What a nanobody needs to bind a RelE/ParE family toxin

The target is a type II toxin-antitoxin system RelE/ParE family toxin from Planctomycetia: MFEYEWLEPILDKLTRIYVSLDVPSRDRMAGAVEGFNARLASEPLDVGESRVGGYRVAFVSVLMITFHVNLTTRRVRVTDVIRFGR

The starting nanobody, numbered sequentially along its chain: QVQLVESGGGLVQTGGSLRLSCAASGRTSSIGAMGWFRQAPGKEREFVSSIRWSTGSTFYANSVKGRFTISRDNAKNTVYLQMNSLKAEDTAVYYCAAGGPNALFPLLERNYRYWGQGTQVTVSS

Backbone model:
Amino acid sequence: MFEYEWLEPILDKLTRIYVSLDVPSRDRMAGAVEGFNARLASEPLDVGESRVGGYRVAFVSVLMITFHVNLTTRRVRVTDVIRFGR
Amino acid sequence: QVQLVESGGGLVQTGGSLRLSCAASGRTSSIGAMGWFRQAPGKEREFVSSIRWSTGSTFYANSVKGRFTISRDNAKNTVYLQMNSLKAEDTAVYYCAAGGPNALFPLLERNYRYWGQGTQVTVSS
Repeated sequence: MFEYEWLEPILDKLTRIYVSLDVPSRDRMAGAVEGFNARLASEPLDVGESRVGGYRVAFVSVLMITFHVNLTTRRVRVTDVIRFGR
Repeated sequence: QVQLVESGGGLVQTGGSLRLSCAASGRTSSIGAMGWFRQAPGKEREFVSSIRWSTGSTFYANSVKGRFTISRDNAKNTVYLQMNSLKAEDTAVYYCAAGGPNALFPLLERNYRYWGQGTQVTVSS
């Protein structure tokens, strides 16, 4: 329903966080992010908390993910990711 | 539909070098990442190295860092794995793999949809 995309620098940032984790934690984070992407594709406005300008923030596994929802184009863009938890 | 053909495997002495190649053909514009995995007898297939096509960023398993180098030739849709300082534990079938544009985790096997048939690398003492 929605097209989602992770910006290229953010994909590399996500990978750097992934490699910083031990193997069991990597698998759990990867699964959580895959589930997050599925939710962005179907119901992005039910994901996370709204911010100004169509931006939203979600906490997914050890990550804080910032994304923008454009309802007119039905596009979601992940614009930042940082490691938040342990 | 992407076809991957590996080459460059063989028998080599400990401390030696080999260079693996993997040529992609077919719908290559859909490739977002390419990489190498290996499987030794009785072991699970494991990640070796990968390259994200859009950024050129490279990734390595800890066991091969400093010894293996992945590179690519953009014009030929080909990736290479230069393997130096080879050890007996590097003996395995090496598989080339390719993932789509949203290959979020270039180290993760399930992000790779297309696979070559594998090439044997044997490191003898």

Every structure and effect on binding here is a computed best guess, and none has been measured.

Step 1. Problem: What does P101->R do in the binder's CDR3? Solution: Predicted affinity is about the same. P101 has no lasting contact with the target, and arginine only grazes target E8 and L11. Elsewhere, binder L108 settles against target Y18 while binder R110 loses its salt bridge to target D27. The starting design remains the running best.

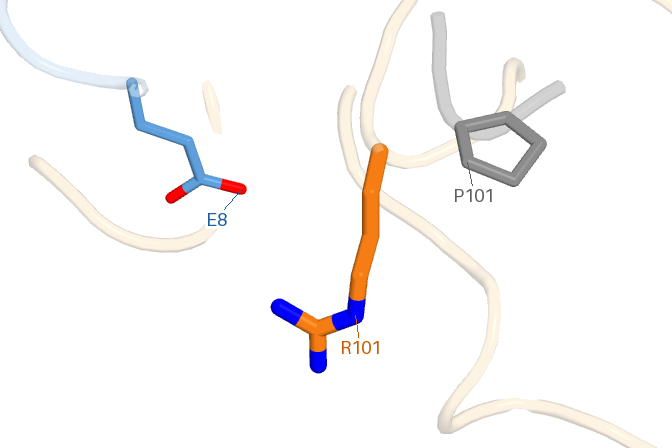
P101->R near target E8, with the old side chain gray, the new one orange and the target's residues blue. Throughout, dashed lines are the polar contacts of just the one model drawn; the description keeps to bonds found in a majority of the models.

Step 2. Problem: How do N102->L, F105->I and L108->I fare together in CDR3? Solution: Predicted binding is weaker. L102 and I108 rest against target Y4 and Y18, respectively, but I105 keeps only target L14 and Y18, giving up the ring's reach to M29, A30 and V33. That shrunken hydrophobic contact is a plausible cause, though the three substitutions cannot be separated.

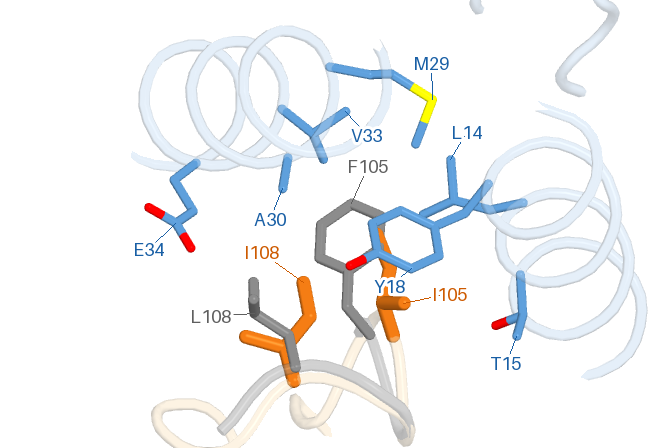
F105->I and L108->I beside target L14, T15, Y18, M29, A30, V33 and E34.

Step 3. Problem: What follows from S57->A in CDR2? Solution: It is expected to reduce affinity. Serine hydrogen-bonds to target D12, which alanine, lacking the hydroxyl, merely brushes. Binder S54 also loses contact with target E8, and R110 its salt bridge to target D27, so the cost may extend beyond one bond.

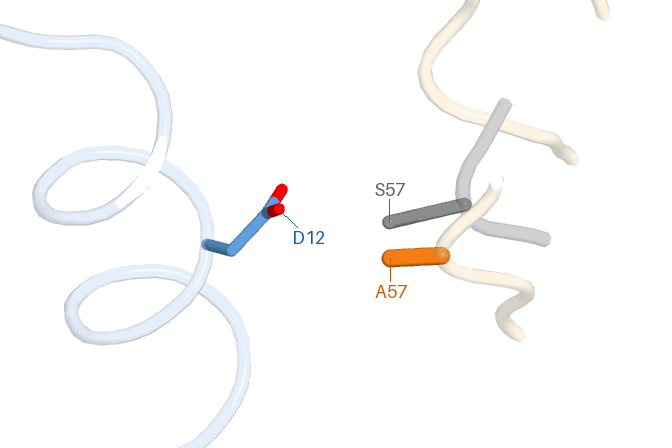
S57->A beside target D12.

Step 4. Problem: And S57->R? Solution: Predicted affinity falls sharply. Arginine could in principle replace serine's bond to target D12 with a salt bridge, but the binder can no longer be placed with confidence. Its bulk, or repulsion from nearby target R16, may be responsible.

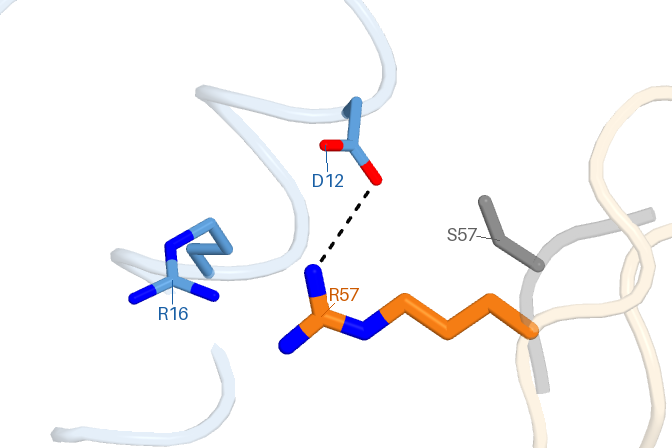
S57->R with target D12 and R16.

Step 5. Problem: What does L108->E do in CDR3? Solution: It is expected to hurt badly. Leucine lightly touches target Y18, A30 and E34, whereas glutamate yields no reliable model of the complex. A negative charge probably sits poorly on a partly hydrophobic surface near the target's acidic D27 and E34.

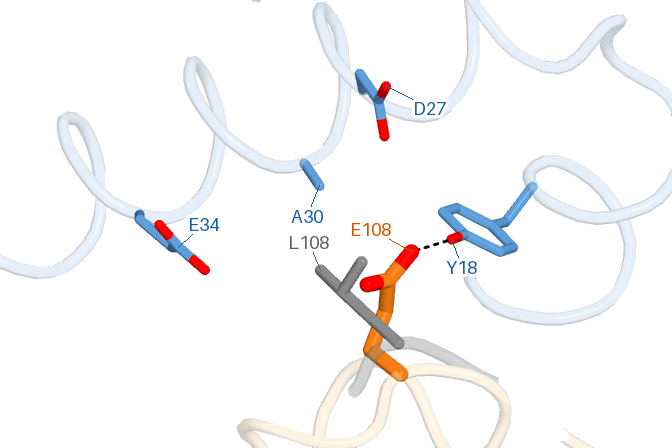
L108->E with target Y18, D27, A30 and E34.

Step 6. Problem: How about N102->Q on its own? Solution: This is expected to enhance affinity, and it becomes the running best. Asparagine only skims target Y4. Glutamine, one carbon longer, lies against target E5 and hydrogen-bonds to the backbone of target W6, suggesting that the extra length brings its amide within reach of this strand. Binder L104 also gains contact with target L14 and V33.

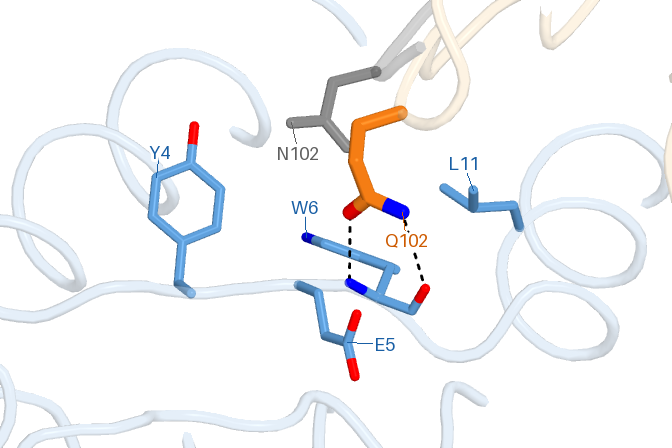
N102->Q among target Y4, E5, W6 and L11.

Step 7. Problem: What comes of L104->M in CDR3? Solution: Predicted binding hardly changes, so leucine stays. Leucine sits against target W6, L14 and V33, and methionine against W6 and L11. This patch appears to accept either nonpolar side chain.

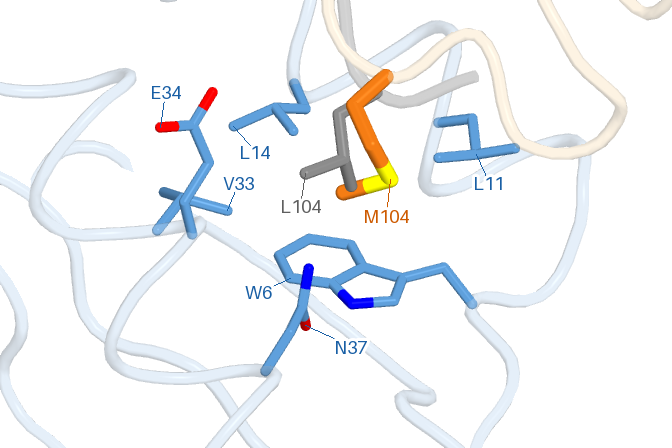
L104->M with target W6, L11, L14, V33, E34 and N37.

Step 8. Problem: What happens with F105->S? Solution: Predicted binding is much weaker. Phenylalanine nestles among target L14, Y18, M29, A30 and V33, while serine touches only Y18, presumably leaving a hydrophobic pocket unfilled. Binder Q102 also loses its hold on the target strand.

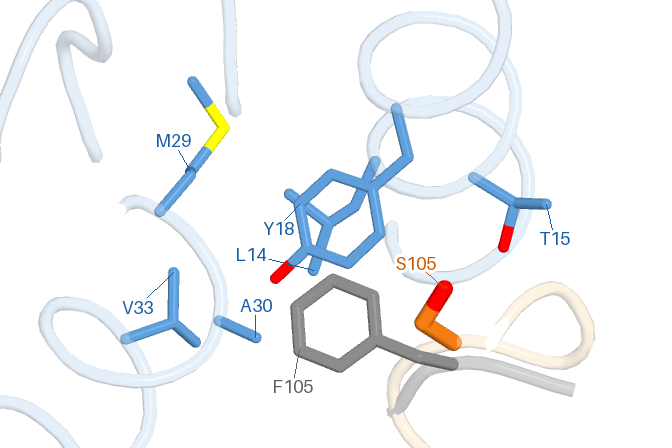
F105->S with target L14, T15, Y18, M29, A30 and V33.

Step 9. Problem: What about S57->G? Solution: Predicted affinity holds roughly steady, and serine is kept. Its hydrogen bonds to target D12 and R16 disappear, but binder F59 now leans on both residues and binder T55 on target P9. These neighbors may compensate, so the hydroxyl does not look essential.

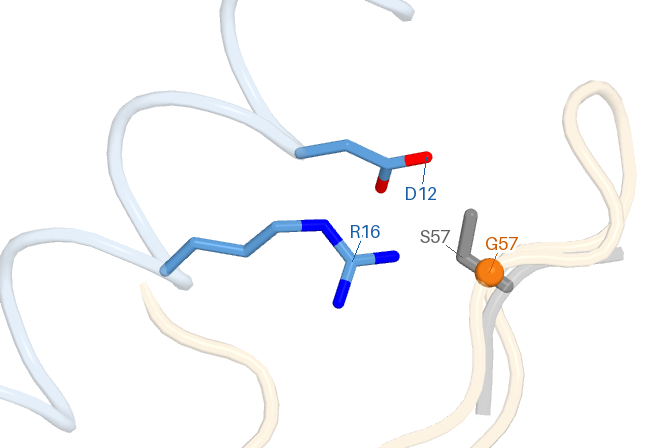
S57->G beside target D12 and R16.

Step 10. Problem: What is the effect of reversing a CDR3 charge with R110->E? Solution: Predicted affinity falls. Arginine forms a salt bridge with target E34, while glutamate finds no stable partner, as one would expect of an acid near another acid. Binder L104 also slips away from target L14 and V33.

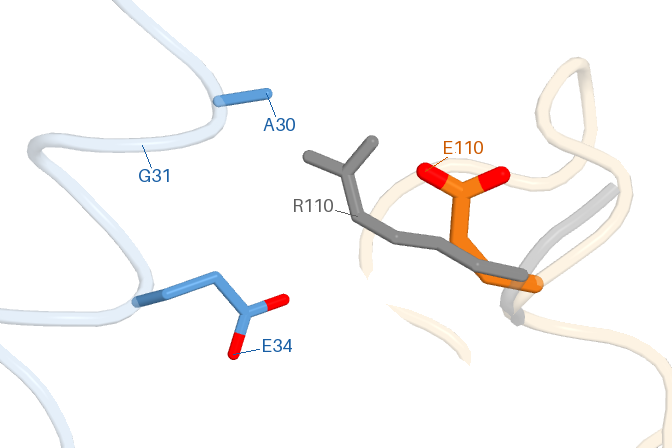
R110->E near target A30, G31 and E34.

Step 11. Problem: How does F105->K fare? Solution: It is expected to reduce affinity greatly. The ring's hydrophobic contacts give way to a complex too uncertain to interpret. Burying lysine's charge among target L14, M29 and V33 would likely be costly.

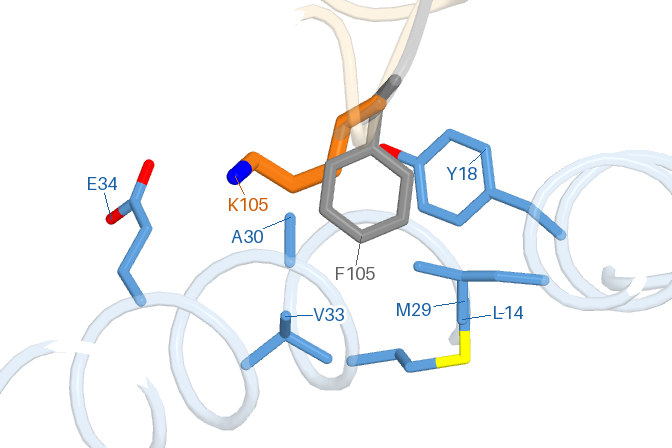
F105->K with target L14, Y18, M29, A30, V33 and E34.

Step 12. Problem: And F105->Y? Solution: Predicted binding is far weaker. Tyrosine touches the same target residues as phenylalanine, so its contacts do not explain the drop. One possibility is that the pocket offers the added hydroxyl neither room nor a hydrogen-bonding partner.

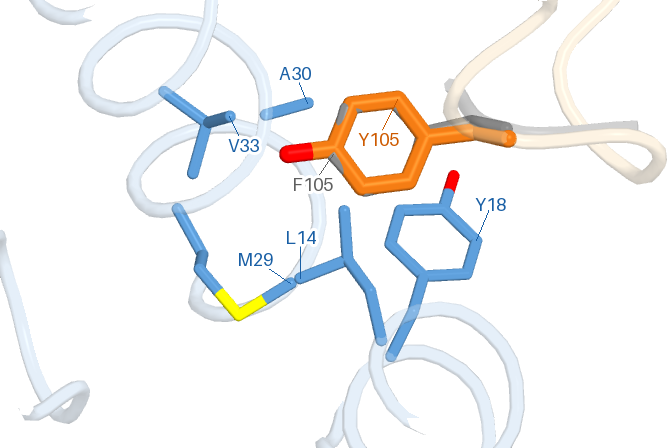
F105->Y among target L14, Y18, M29, A30 and V33.

Step 13. Problem: What does P101->R do now that Q102 is beside it? Solution: Predicted affinity rises, and R101 joins the running best. Both proline and arginine just graze target E8 and L11, and no new contact accounts for the gain. The contrast with step 1 suggests that this substitution's effect depends on its neighbor.

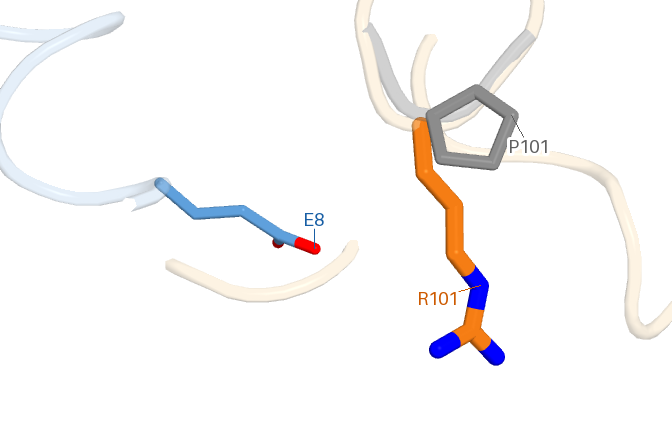
P101->R near target E8.

Step 14. Problem: What follows from L104->Q? Solution: Predicted affinity drops steeply. Leucine here contacts target W6, V33 and E34. Glutamine contacts W6, L11 and L14 and hydrogen-bonds to target N37, with another bond from its backbone to target T15. Given that methionine is tolerated, those bonds probably fail to repay the cost of stripping water from an amide in a nonpolar patch.

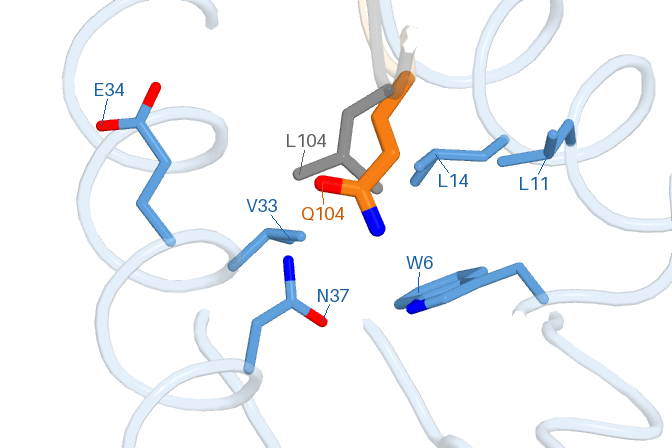
L104->Q with target W6, L11, L14, V33, E34 and N37.

Step 15. Problem: How does S57->L turn out? Solution: It is expected to hurt. Leucine trades serine's hydrogen bond to target D12 for packing against D12 and R16. A bulky, oily side chain seems a poor match for this charged pair.

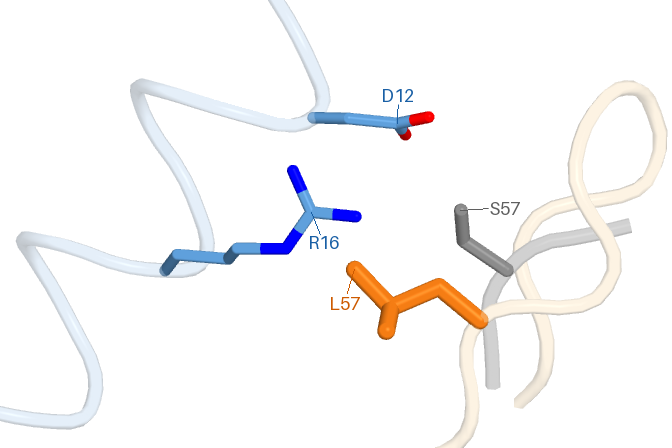
S57->L beside target D12 and R16.

Step 16. Problem: What does A33->V do in the binder's CDR1? Solution: It is expected to help and is carried forward. Neither side chain makes steady contact with the target, and the only new contact is between binder L104 and target N37. Valine may act indirectly by supporting the binding loops, though the contacts cannot establish that.

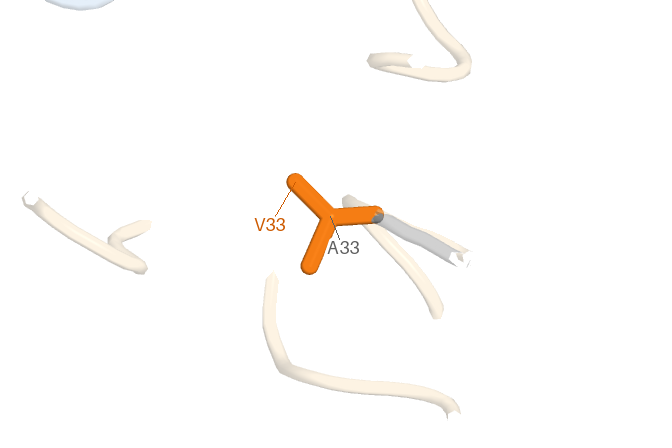
A33->V on the binder, with no target residue close enough to draw.

Step 17. Problem: How do S57->A in CDR2 and A103->M and N111->E in CDR3 fare together? Solution: Predicted binding is stronger, and all three are kept. A57 rests against target D12 in place of serine's hydrogen bonds to D12 and R16. M103, like the alanine before it, only brushes target L11. E111 comes close to the like-charged target E34, where asparagine had no lasting contact. None of this clearly explains the gain, and no single substitution can take credit, especially as S57->A alone lowers predicted affinity in step 3.

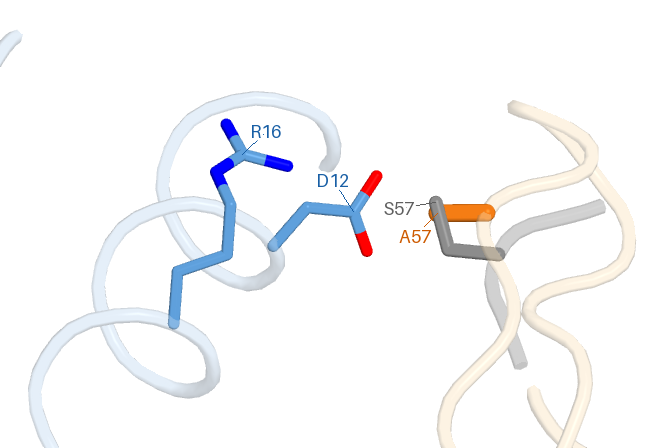
S57->A beside target D12 and R16.

The best design overall carries A33->V, S57->A, P101->R, N102->Q, A103->M and N111->E. Its interface is modelled with confidence, and its predicted binding is far stronger than the starting design's.

Its sequence is: QVQLVESGGGLVQTGGSLRLSCAASGRTSSIGVMGWFRQAPGKEREFVSSIRWSTGATFYANSVKGRFTISRDNAKNTVYLQMNSLKAEDTAVYYCAAGGRQMLFPLLEREYRYWGQGTQVTVSS

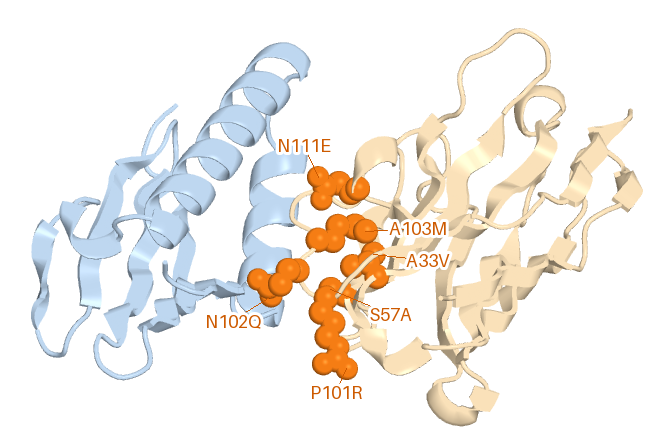
The final complex, with the target pale blue, the binder pale orange and the side chains that differ from the start as orange spheres.

So what does this target want? The predictions favor a hydrophobic CDR3 laid against its helices. Binder F105 fills the pocket formed by target L14, Y18, M29, A30 and V33, and even tyrosine is a poor stand-in. Binder position 104 suits leucine or methionine near target W6, while binder P106, L107 and L108 cover target T15, Y18 and V19.

Around that core, the predictions favor well-placed polar groups: binder Q102 bonding to the backbone of target W6, binder R110 pairing with target E34, and binder R52, S54 and T55 engaging target E8 and D12. Binder position 57 does best when small, with the exact choice depending on context. The binder's V33 and R101 are also favored, the latter alongside Q102, despite little or no direct contact.

The predictions argue against polar or charged side chains at binder positions 104 and 105, glutamate at 108 or 110, and bulk at 57.